The target is the polymerase beta nucleotidyltransferase domain-containing protein from Nitrosomonadales.

Target sequence: MWKAVAAWVDAEGIAPVVLYLHGSRGTDWQRAESDWDFAVLCDQPLAWTQRMSLIDGLSRALDGSTIDLADLRQCDTVFAAHLVSEGEAIYIGDEAARQRFEMLALAKYARLNEERHDILNDIRQRGTVYLATGQA

Starting binder sequence: MSALTRFIDVVLRLIRAFDLKDPEALRRAMDELEEIARGMDLDEITTKFIRRLKRWARNFLRRNDDEDEA

In silico complex, binder last:
Amino acid sequence: MWKAVAAWVDAEGIAPVVLYLHGSRGTDWQRAESDWDFAVLCDQPLAWTQRMSLIDGLSRALDGSTIDLADLRQCDTVFAAHLVSEGEAIYIGDEAARQRFEMLALAKYARLNEERHDILNDIRQRGTVYLATGQA
Amino acid sequence: MSALTRFIDVVLRLIRAFDLKDPEALRRAMDELEEIARGMDLDEITTKFIRRLKRWARNFLRRNDDEDEA
Repeated sequence: MWKAVAAWVDAEGIAPVVLYLHGSRGTDWQRAESDWDFAVLCDQPLAWTQRMSLIDGLSRALDGSTIDLADLRQCDTVFAAHLVSEGEAIYIGDEAARQRFEMLALAKYARLNEERHDILNDIRQRGTVYLATGQA
Repeated sequence: MSALTRFIDVVLRLIRAFDLKDPEALRRAMDELEEIARGMDLDEITTKFIRRLKRWARNFLRRNDDEDEA
């Protein structure tokens, strides 16, 4: 099924920790017109050429479909949390490293949500819609 | 200690329990995670993470039971 990942591993010498398939419909990160949305985790961030090589291989394996590929080493916190929570792991090269990454992603996501709550509470307490408003 | 600080601490303890392959530590950390989560207003993303963590812990504990039988 996932011969494209195996071919990429052989060509680049870098085995992915995990490759996710995820649904982009109804998310803030949805890109227009992609047929398949993937996210990949490797030990290091992917060089642009490595990313394009994987996209090309996946597209060929999926009958020329349009591919969107996110590099989880280079995503923002909210996007990464969404991907690992919603995605289906279709290739796992290192289960322990995948689990560690996901648990760390959860911890980062939780901290970000606390910062958001602080901002929303400040707005509610002051009764203003402007965060830049001076007050006493 | 805030609920956020407890939550992050429990997640870090889960990472350690999986690294050490320690079933008792894993059970304890998962029990505390569920307790903390019950008291929090969780969004869908966090809820799905916790569900996945529960599945991983269950699979690990089942494997240890099978090894004990061998």

All structures and binding outcomes here are computed predictions, not experimental measurements.

## Mutant 1

Problem: How does the starting binder respond to Thr5→Gly in helix 1 with Phe49→Leu in helix 3?

Solution: The calculation favors this mutant, which becomes the working design. Leu49 keeps target Val84 and Leu106, trading Ala81 and Glu102 for Ser85, so a smaller hydrophobe may fit better. Gly5 grazes target Glu114, where threonine had no lasting contact, and binder Ser2 gains a hydrogen bond to that glutamate. Either mutation could be responsible.

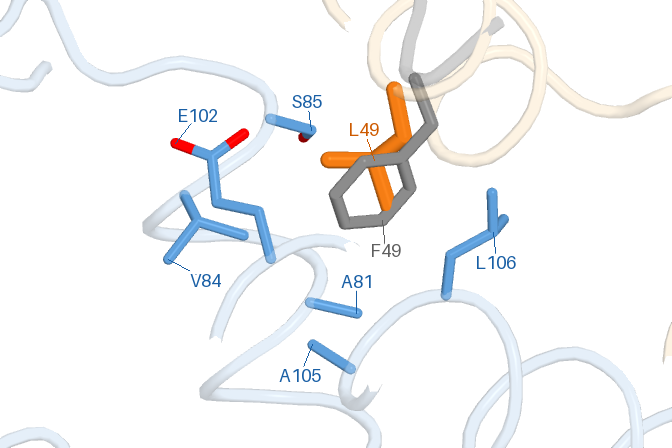
Phe49→Leu near target Val84, Ser85 and Leu106, with the old side chain gray, the new orange and target residues blue. The close-ups each come from a single predicted structure, whose polar contacts are dashed; some don't hold up in repeat predictions, and the text doesn't count them.

## Mutant 2

Problem: What follows from Asp43→Met, in a loop, with Lys48→Gln in helix 3?

Solution: The pair is predicted to be very harmful, leaving no reliable bound arrangement. Asp43 hydrogen-bonds to target Tyr109, which methionine would do poorly. Lys48 rests against target Ser85, and glutamine removes its charge near acidic Glu86.

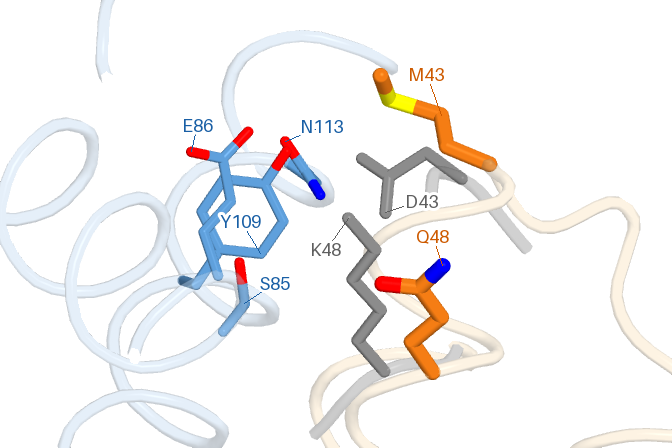
Asp43→Met and Lys48→Gln overlaid on the earlier pose, near target Tyr109, Ser85 and Glu86.

## Mutant 3

Problem: What about Leu49→Ala with Arg52→Gln, both in helix 3?

Solution: The calculation strongly disfavors them and cannot place the binder confidently. Arg52 hydrogen-bonds to the target backbone at Val84 and Gly87 and forms a salt bridge with Glu102, despite nearby Arg98. Glutamine lacks that reach and charge, while alanine probably underfills leucine's space.

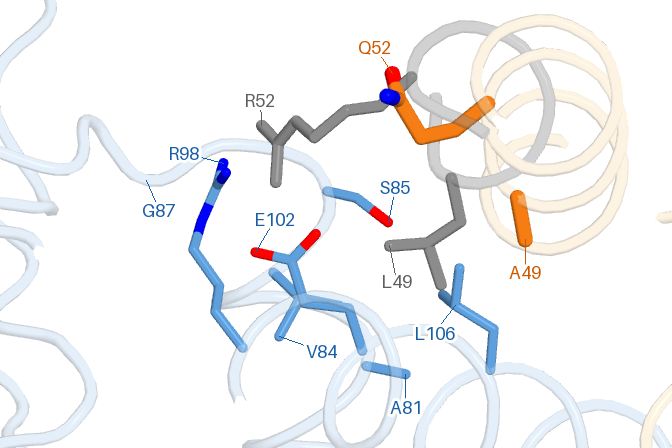
Arg52→Gln and Leu49→Ala near target Val84, Gly87, Glu102 and Leu106.

## Mutant 4

Problem: How does helix 1 take Leu12→Ile with Phe18→Glu?

Solution: Great harm is predicted, and the pose becomes uncertain. Leu12 only brushes target Ala107, while Phe18 lies against Met103. Putting a charge beside that nonpolar methionine is a plausible cause, though isoleucine may contribute.

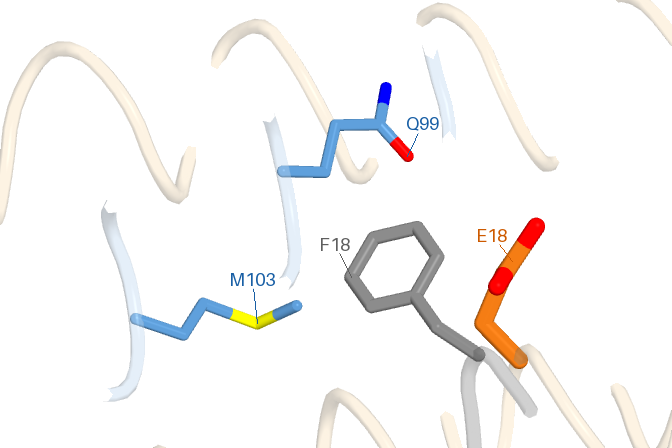
Phe18→Glu overlaid on the earlier pose, near target Gln99 and Met103.

## Mutant 5

Problem: What do Leu4→Ala in helix 1 and Leu49→Val do together?

Solution: They are heavily disfavored by the calculation, with no dependable pose. Leu4 covers target Asn113 and Glu114, and Leu49 reaches Val84, Ser85 and Leu106. Shortening both probably sacrifices packing in separate patches.

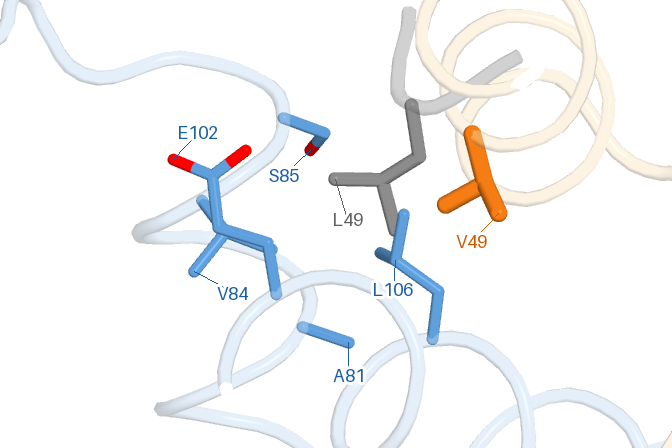
Leu49→Val near target Val84, Ser85 and Leu106.

## Mutant 6

Problem: What is expected of Val11→Phe in helix 1 with Arg52→Leu?

Solution: This mutant is predicted to be severely harmful, and no convincing complex emerges. Val11 sits against target Met103 and Leu106, where a ring may be too bulky. Leucine cannot supply Arg52's hydrogen bonds or salt bridge.

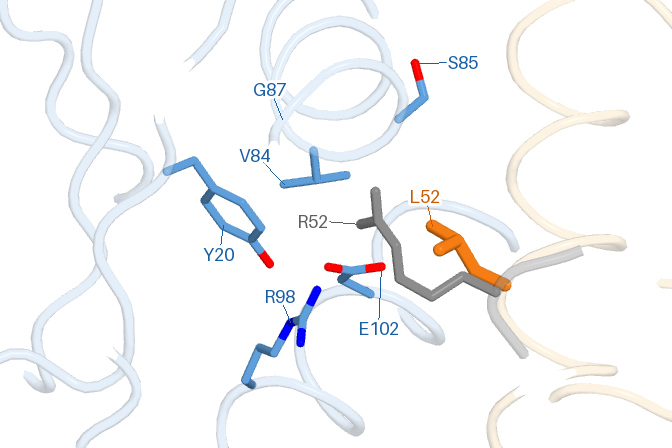
Arg52→Leu overlaid on the earlier pose, near target Val84, Gly87 and Glu102.

## Mutant 7

Problem: How does Leu4→Tyr fare with Trp56→Ala in helix 3?

Solution: The pair is predicted to be helpful, and this becomes the working design. Tyr4 keeps target Asn113 and Glu114 and extends to His117, suggesting that a polar ring suits this polar surface. Ala56 retains Gln99 but gives up Arg98 and Glu102. Nearby, binder Leu49 gains target Ala81, and binder Arg52 shifts its packing from Glu102 to Val84 while keeping its salt bridge. Neither mutation can take sole credit.

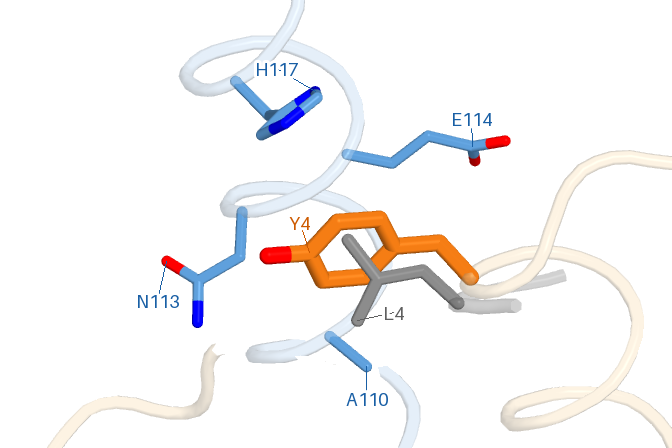
Leu4→Tyr near target Asn113, Glu114 and His117.

## Mutant 8

Problem: What happens with Ile8→Ala and Asp9→Asn in helix 1?

Solution: They are predicted to be harmless but no improvement, so the working design stays. Ala8 keeps target Arg111 and exchanges Ala110 for Ala107. Asn9 skims Arg111, where aspartate had no persistent contact. Bulk at position 8 appears dispensable in this pairing.

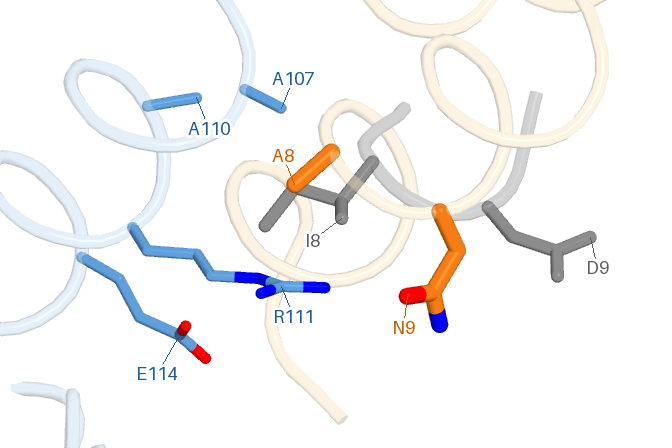
Ile8→Ala and Asp9→Asn near target Ala107, Ala110 and Arg111.

## Mutant 9

Problem: How does Leu12→Glu fare with Lys48→Arg?

Solution: The calculation disfavors this mutant. Arg48 preserves lysine's contact with target Ser85 and its salt bridge to Glu86. Glu12 gains a salt bridge to target Arg111, but binder Val11 loses Met103 and binder Ile15 loses Arg100. The new ion pair may not repay the lost packing.

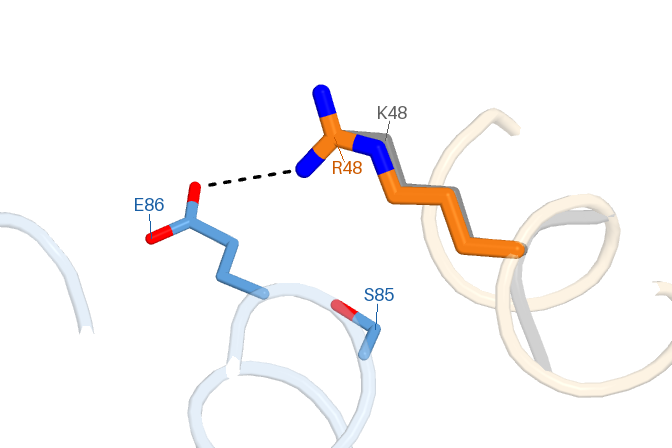
Lys48→Arg near target Ser85 and Glu86.

## Mutant 10

Problem: What if Lys48→Arg accompanies Ser2→Asn, in the opening loop?

Solution: The predicted effect is neutral, and neither mutation is kept. Position 2 moves its hydrogen bond from target Glu114 to Asp118, and Arg48 again pairs with Glu86. Arginine seems tolerated, pointing to Glu12 as the previous mutant's problem.

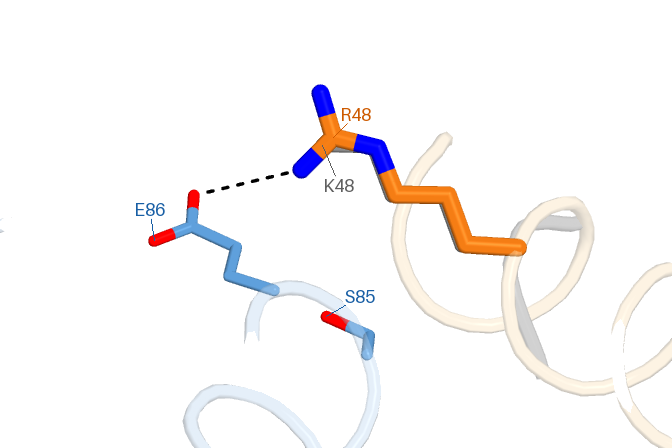
Lys48→Arg beside target Ser85 and Glu86.

## Mutant 11

Problem: What does Leu12→Glu do alongside Lys21→Asn, in a loop?

Solution: The combination is predicted to be harmful. Neither Lys21 nor Asn21 steadily touches the target. Glu12 loses leucine's light contact with target Ala107, and binder Ile15 again leaves Arg100. Leu12 may help seat helix 1 despite its modest contact.

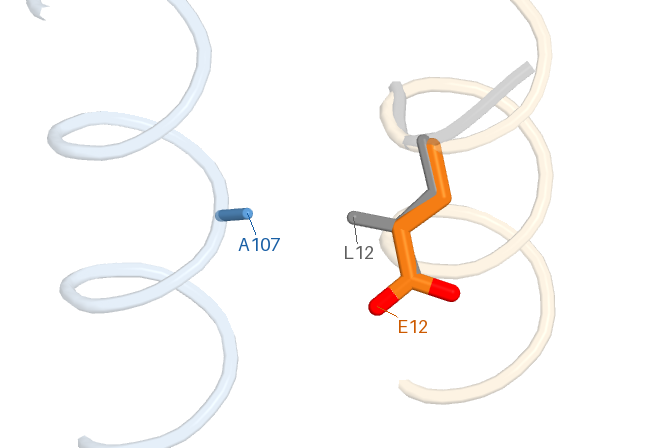
Leu12→Glu near target Ala107.

## Mutant 12

Problem: What comes of Ile8→Glu with Asp43→Ile?

Solution: The calculation weighs heavily against them, finding no trustworthy pose. Isoleucine cannot reproduce Asp43's hydrogen bond to target Tyr109. Glu8 brings charge where Ile8 lay against Ala110 and Arg111, which may be costlier than simply shrinking the side chain.

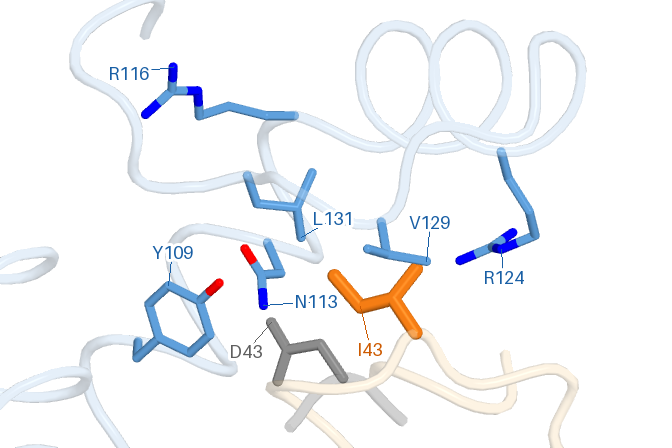
Asp43→Ile near target Tyr109, Asn113 and Arg116.

## Mutant 13

Problem: How do Leu14→Tyr in helix 1 and Thr46→Ser in helix 3 fare?

Solution: They are predicted to be highly harmful. Ser46, like threonine, lightly touches target Leu106, Tyr109 and Asn113. Tyr14 presses on target Met103, which leucine only grazed, while binder Val11 loses Met103 and Ile15 loses Arg100. Binder Phe18 and Leu53 gain target Gln99 and Glu102, respectively. The larger ring may push helix 1 out of position.

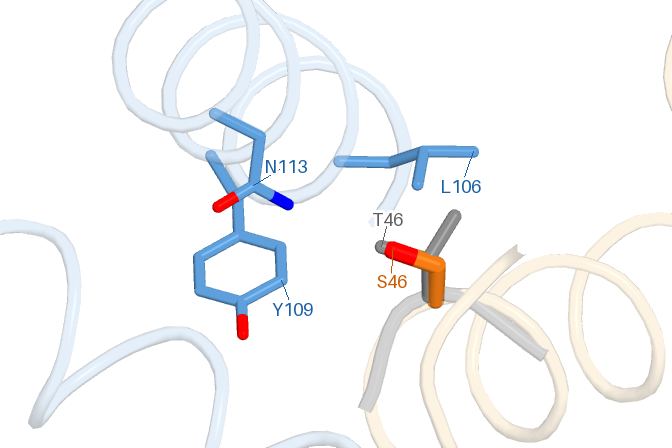
Thr46→Ser near target Leu106, Tyr109 and Asn113.

## Mutant 14

Problem: What is the effect of Ser2→Asn with Asn59→Gln in helix 3?

Solution: The calculation is indifferent, so the working design stands. Asn2 replaces serine's hydrogen bond to target Glu114 with glancing contacts to Glu114 and Asp118, suggesting that bond is dispensable. Position 59 has no lasting target contact either way.

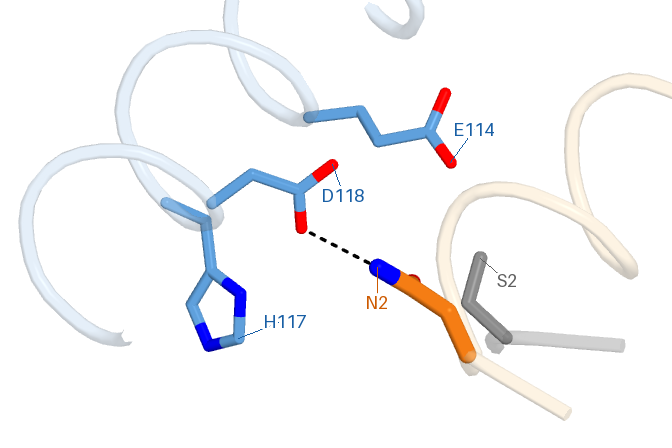
Ser2→Asn near target Glu114, His117 and Asp118.

## Mutant 15

Problem: What results from Phe7→Leu in helix 1 with Asp43→Glu?

Solution: This mutant is disfavored by the calculation. Glu43 keeps the hydrogen bond to target Tyr109 and adds a salt bridge to Arg116, but no longer packs against the tyrosine. Leu7 keeps target Ala110 and loses Leu106. Binder Tyr4 and Ile50 pick up Ala110 and Leu106, respectively, while Ile15 loses Arg100. Lost packing may again outweigh an added ion pair.

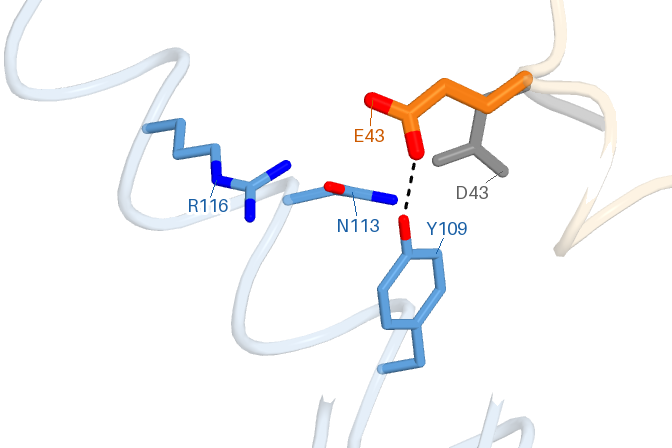
Asp43→Glu near target Tyr109, Asn113 and Arg116.

## Mutant 16

Problem: What do Leu12→Ala and Ile15→Leu do in helix 1?

Solution: The predicted harm is large. Leu15 touches target Arg100, Met103 and Leu104, as isoleucine did, and Ala12 loses only a faint contact with Ala107. The contacts do not explain so large a drop.

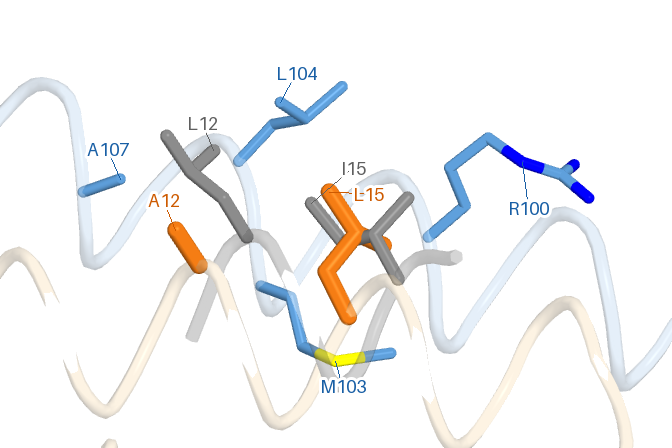
Ile15→Leu and Leu12→Ala near target Arg100, Met103, Leu104 and Ala107.

## What the predictions favor

Mutant 7 is the best design, carrying Leu4→Tyr, Thr5→Gly, Phe49→Leu and Trp56→Ala. It is predicted to be far better than the start, with a confidently modelled interface.

Final binder sequence: MSAYGRFIDVVLRLIRAFDLKDPEALRRAMDELEEIARGMDLDEITTKLIRRLKRAARNFLRRNDDEDEA

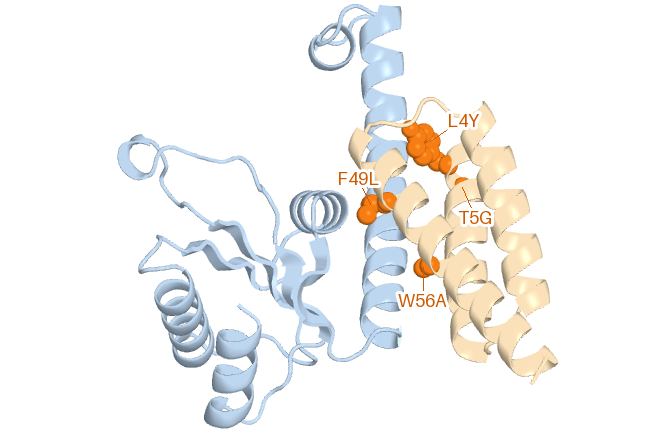
The final complex, with the target pale blue, the binder pale orange and the changed side chains as orange spheres.

The predictions favor nonpolar binder residues Phe7, Val11, Ile15 and Phe18 along target Met103, Leu106 and Ala110, supported by Leu12, with Tyr4 reaching target His117. In helix 3 they favor Ile45 against target Ala81, His82 and Tyr109, a medium hydrophobe at 49, and no need for bulk at 56.

The preferred polar anchors are binder Asp43 for target Tyr109, Arg52 for Glu102 and the backbone of Val84 and Gly87, and a positive residue at 48 for Glu86. Binder Asp19 pairs with target Arg100 but is never varied.

Because mutations come in pairs, individual lessons remain inferences. The calculations argue against removing the anchors at 43 and 52, shrinking Leu49, crowding target Met103 with new rings, placing glutamate at binder positions 8, 12 or 18, and trading packing for an extra salt bridge.